Mutating a minibinder against xanthine phosphoribosyltransferase

The target is xanthine phosphoribosyltransferase, a purine salvage enzyme, from a Methylocystaceae bacterium. The site consists of an exposed strand, its flanking loops and the helices beside it. All structures and effects on binding described here are computed predictions, not measurements.

Target sequence: MKYEMISWARFHQDCRLLAEKLNSLGSFSTLIAVTRGGLAPAAILARELDIRIVETIGIKSYEQETQRGAASVIKGLSGAIATRPVEEILVIDDLADTGTTAQALRRILPGATFVAPYVKPQGACFIDHFIAQFPQDVWIYFPWDTDQDSLYRAPLARKEGAGV

Starting binder, 92 residues: GPEATLTLRAGDDTYILIASRDDQARYAAVYREDENGDRELVNFVMMPIDASEEEFARFVAEHVLENIDLSGISQEELTALILDLVREVDAQ

The binder's fourth strand runs along the target, with L41, F44 and M46 making backbone hydrogen bonds to target L77, V73 and A71, respectively. Binder S20, D22 and Y27 gather around target R107. Each step mutates the best design so far, and residues belong to the binder unless marked as the target's.

The first step is R21F/Y27I, and the predicted change in binding is a decrease. On the second strand, R21 grazes target R107, whereas F21 has no stable contact. On the third, I27 still rests against that arginine, and elsewhere P48 loses target A70. A flat ring may support the arginine better than a branched chain, but either mutation could be responsible. Neither is kept.

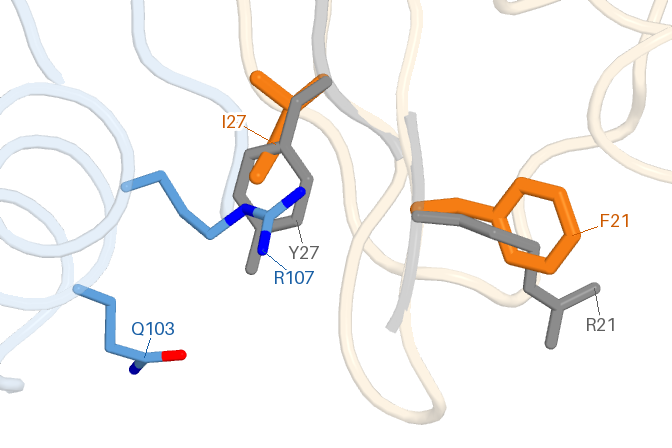
R21F/Y27I beside target Q103 and R107, with the old side chains gray, the new ones orange and the target's residues blue. These views use one predicted model apiece and draw its polar contacts as dashes; only those that persist from model to model count as bonds in the text.

The next pair, D22E/F44V, is predicted to reduce affinity sharply and is discarded. Beforehand, loop residue D22 forms a salt bridge with target R107, and F44 lies against target V73, A104, R107 and I108. The variant cannot be placed reliably, so its contacts are unknown. Valine is plausibly too small for this largely hydrophobic patch, though its effect is not isolated.

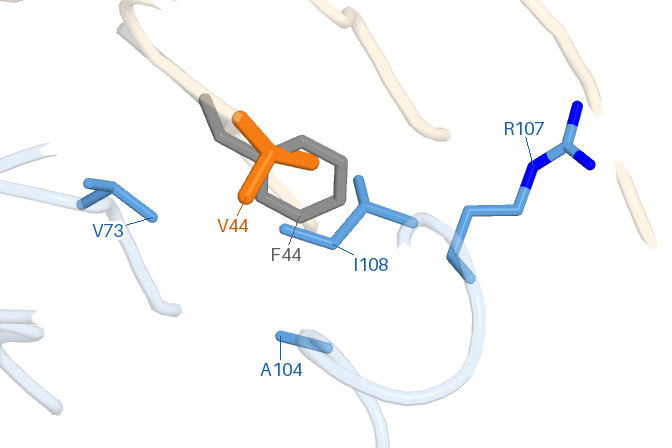
F44V among target V73, A104, R107 and I108.

With Q24S, modelled affinity stays about level. The loop glutamine only brushes target Q103, while serine hydrogen-bonds to it. Such a bond may gain little when it replaces bonds to water. Q24 stays.

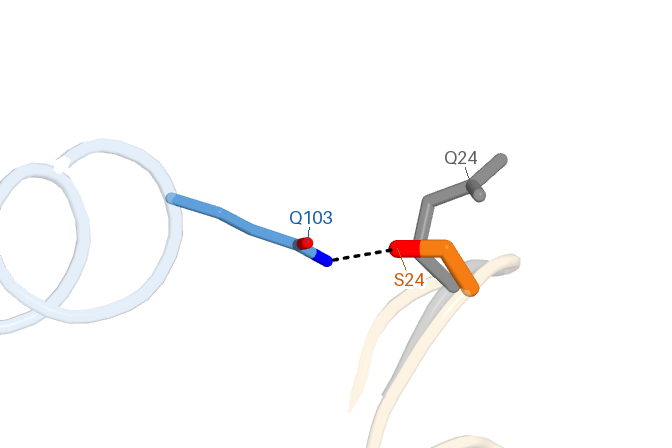
Q24S beside target Q103.

The D22E/L41Y variant is predicted to bind less tightly than the best design so far and is dropped. E22 preserves the salt bridge to target R107. Y41 still touches target I108 but loses the backbone bond to target L77, while H63 gains contact with target S72. The bulkier ring may disturb the strand pairing, although D22E could also contribute.

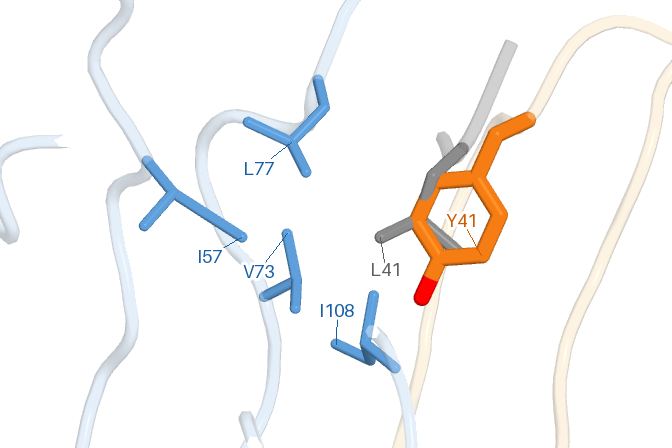
L41Y among target I57, V73, L77 and I108.

The binder bearing Y27F/F44L is expected to engage the target about as tightly as before. F27 still lies against target R107. L44 keeps the backbone bond and the hydrophobic contacts but no longer reaches that arginine, and the D22 salt bridge disappears. Leucine thus seems large enough for the patch, and the salt bridge dispensable in this setting. The starting design stands.

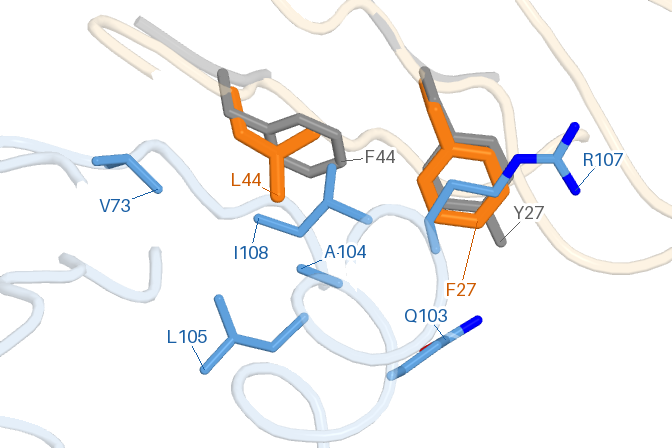
Y27F/F44L with target V73, A104, R107 and I108.

Introducing E40G raises predicted binding, and the mutation is carried forward. Both glutamate and glycine at this fourth-strand position merely skim target L77, S78 and G79, so the contacts do not explain the gain. Removing a charge or freeing the backbone might help the strand settle.

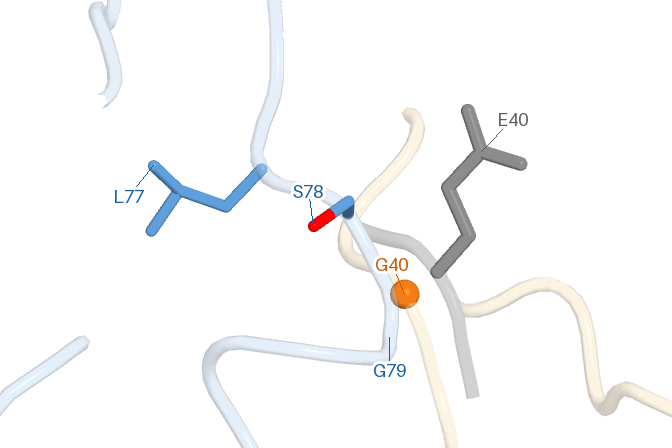
E40G near target L77, S78 and G79.

For D34E/D38Q, the computed change in binding is an increase, and both are kept. On the third strand, D34 has no lasting contact, but the longer E34 hydrogen-bonds to the backbone of target G79. On the fourth, Q38 settles against target G79 and T83, which D38 hardly reaches. Extra length probably helps, though the two contributions cannot be separated.

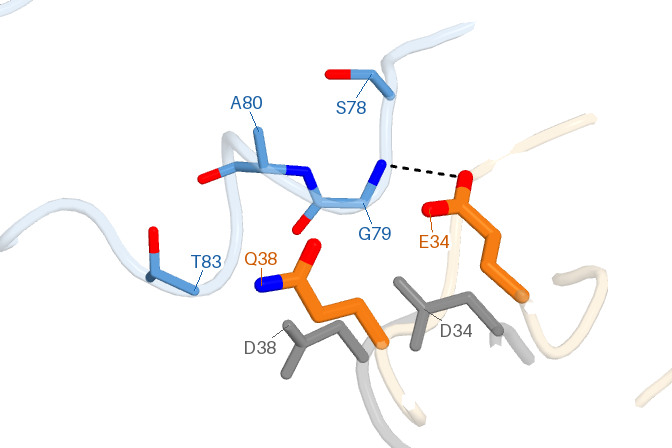
D34E/D38Q with target S78, G79, A80 and T83.

Q38L/M46R is modelled as a strongly affinity-reducing change and is rejected. L38 retains contact with target G79 and T83. M46 lies against target T100, Q103 and A104; arginine keeps the backbone pairing and the alanine contact but trades the other packing for hydrogen bonds to target Q103 and the backbone of target G69. P48 also loses target A70. A charged group may be costly where methionine fits snugly, even with new hydrogen bonds.

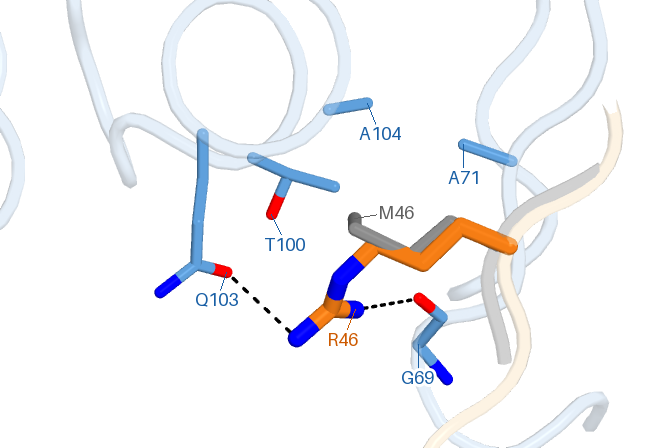
M46R among target G69, A71, T100, Q103 and A104.

With N43T, predicted affinity improves over the best design so far, and threonine is adopted. Asparagine is only in glancing contact with target V73, whereas threonine hydrogen-bonds to its backbone. L41 gains packing against target L77 and H63 a bond to target S72, although F59 loses target A70. Threonine favors strand conformations, so it may also steady the pairing.

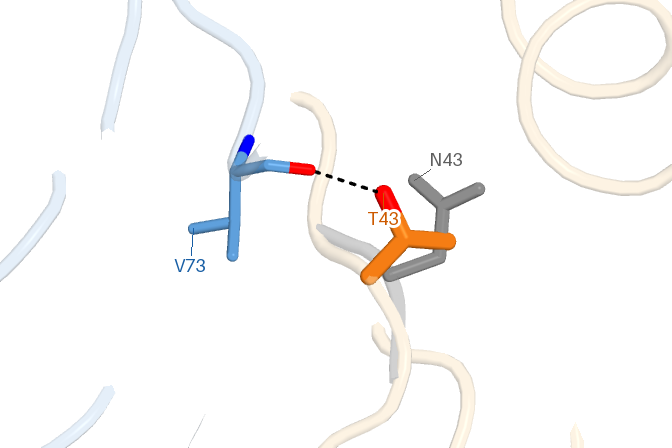
N43T beside target V73.

The V42Q variant is predicted to bind about as tightly as the best design so far. Either side chain at this fourth-strand position scarcely meets target V73 and G76. Q38 gains a bond to the backbone of target A80 while L41 loses packing against target L77, perhaps an even trade. V42 remains.

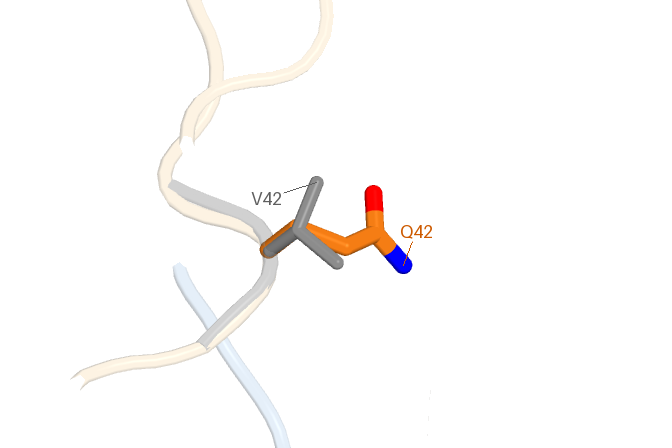
V42Q, with no target residue close enough to draw.

The binder bearing E34Q/F44W is expected to engage the target less tightly, so both are set aside. Q34 bonds to the backbone of target G79, which E34 only grazes in this comparison. W44 keeps the partners of phenylalanine, but its neighbors rearrange: S20 loses its bond to target R107, and M46 its packing against target Q103 and A104. New contacts appear too, including a bond from Y27 to target R107. One reading is that tryptophan crowds the patch.

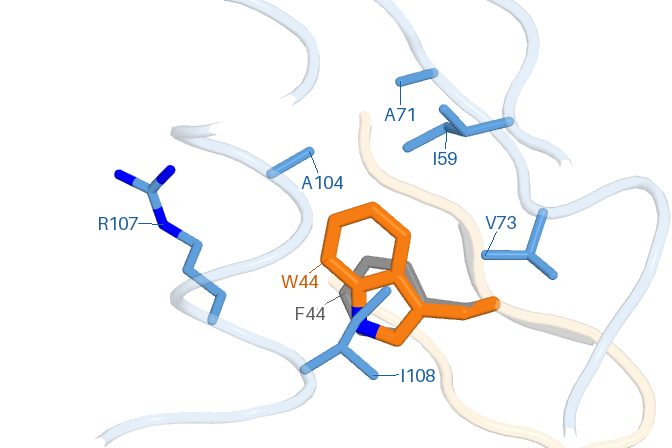
F44W with target V73, A104, R107 and I108.

Introducing H63R/N67V in the first helix raises modelled binding, and both carry forward. R63 still rests on target S72 but lacks the histidine's hydrogen bond, and position 67 stays at the fringe of target I74. Elsewhere, Q38 bonds to the backbone of target A80 and F59 regains target A70. The local contacts do not explain the gain, which may reflect a shift in how the binder sits.

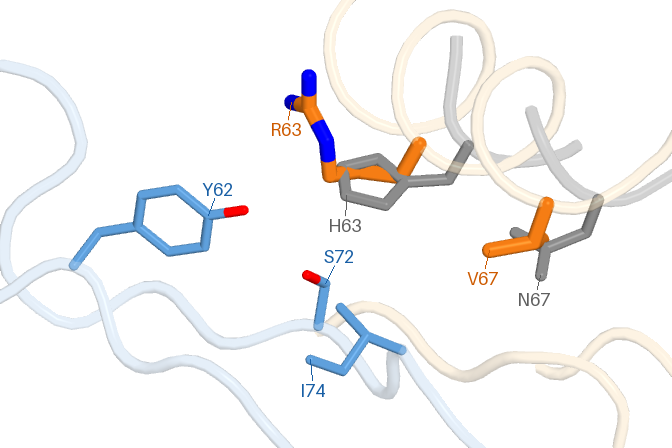
H63R/N67V near target Y62, S72 and I74.

With Y27Q/T43V, predicted affinity falls, and neither is kept. Q27 stays against target R107 and adds a hydrogen bond, but S20 loses its own bond to that residue. V43 has the shape of threonine without its hydroxyl and gives up the bond to target V73. L41 also loses packing against target L77, and M46 against target T100. The missing ring, the missing hydroxyl or both may be responsible.

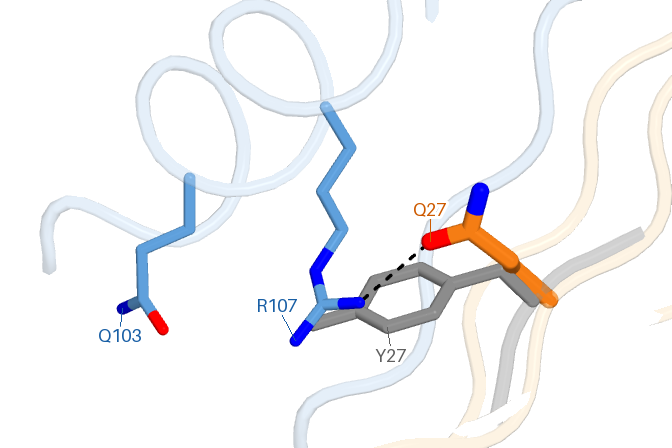
Y27Q beside target Q103 and R107.

Q24L/Q38L is computed to be roughly neutral for affinity and is not adopted. Position 24 remains marginal to target Q103. L38 loses the bond to target A80 but still covers target G79 and T83. This tolerance suggests that M46R drove the large predicted loss with Q38L/M46R.

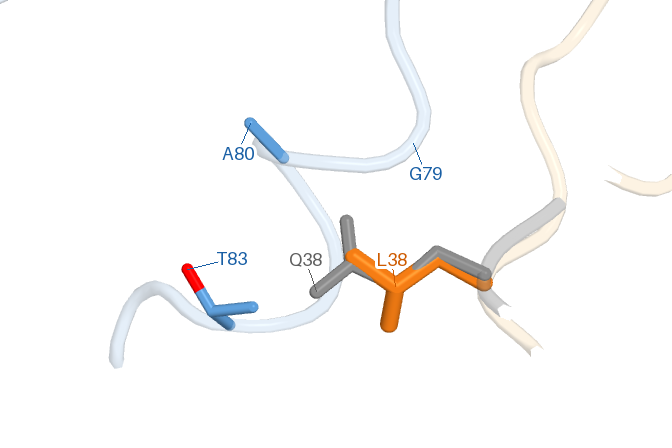
Q38L with target G79, A80 and T83.

V42Q, now tried with R63 and V67 in place, is predicted to bind about as tightly as the best design so far. It again only skirts target V73 and G76, as valine does, and is not kept.

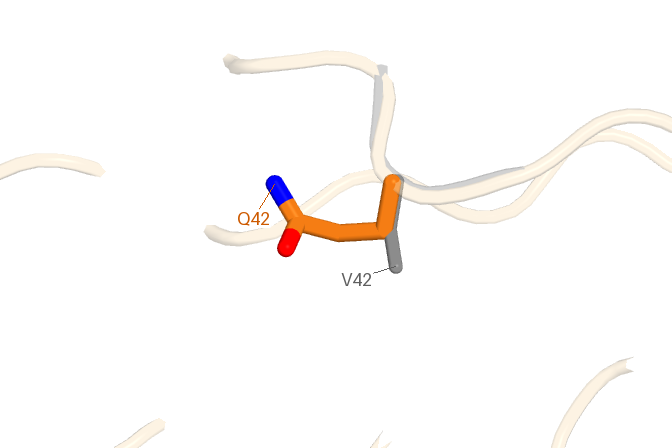
V42Q, with no target residue within drawing range.

The binder bearing Q38L/E76D is expected to hold the target about as tightly as before. Leucine again preserves the packing of Q38 without its hydrogen bond, and position 76, in the second helix, has no persistent target contact with either acid. The design is unchanged.

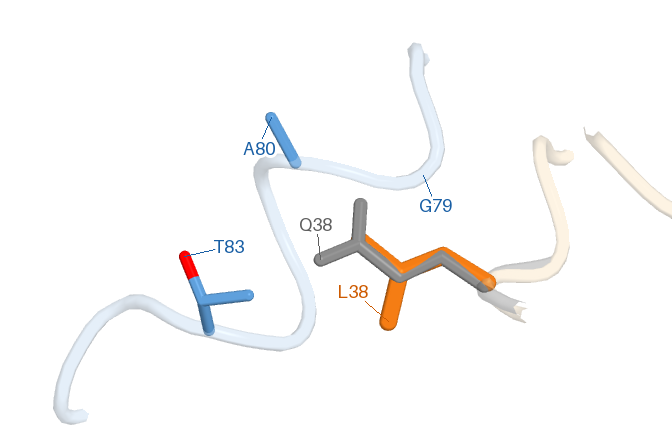
Q38L beside target G79, A80 and T83.

Introducing V42Q/S71G leaves predicted binding essentially intact. Position 42 remains peripheral to target V73 and G76, and loop position 71 makes no stable contact as serine or glycine. Neither mutation is retained.

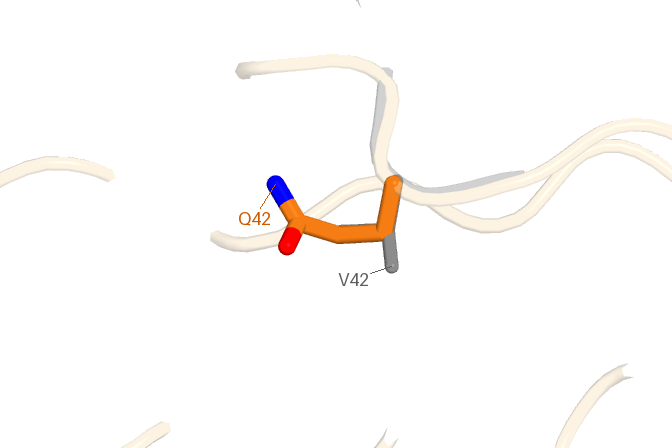
V42Q, shown without any nearby target residue.

The best design overall carries D34E/D38Q/E40G/N43T/H63R/N67V. Its predicted binding is far better than that of the starting design, and its interface is modelled with confidence.

Final sequence: GPEATLTLRAGDDTYILIASRDDQARYAAVYREEENGQRGLVTFVMMPIDASEEEFARFVAERVLEVIDLSGISQEELTALILDLVREVDAQ

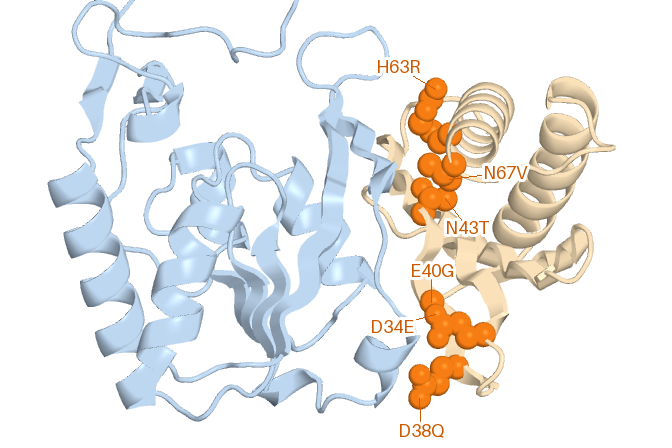
The final complex, with the target pale blue, the binder pale orange and the side chains that differ from the start as orange spheres.

The predictions favor a binder strand that pairs with target L77, V73 and A71 through positions 41, 44 and 46, each with a well-fitted hydrophobic side chain: leucine at 41, phenylalanine or leucine at 44, and methionine at 46. Around this core they favor threonine at 43, glycine at 40, an aromatic ring at 27 against target R107, and side chains at 34 and 38 long enough to reach the region around target G79. R63 and V67 are favored as a pair, while positions 24 and 42 tolerate the substitutions tried. The changes to avoid, each inferred from paired mutations, are valine or tryptophan at 44, tyrosine at 41, arginine at 46, and loss of the ring at 27 or the hydroxyl at 43.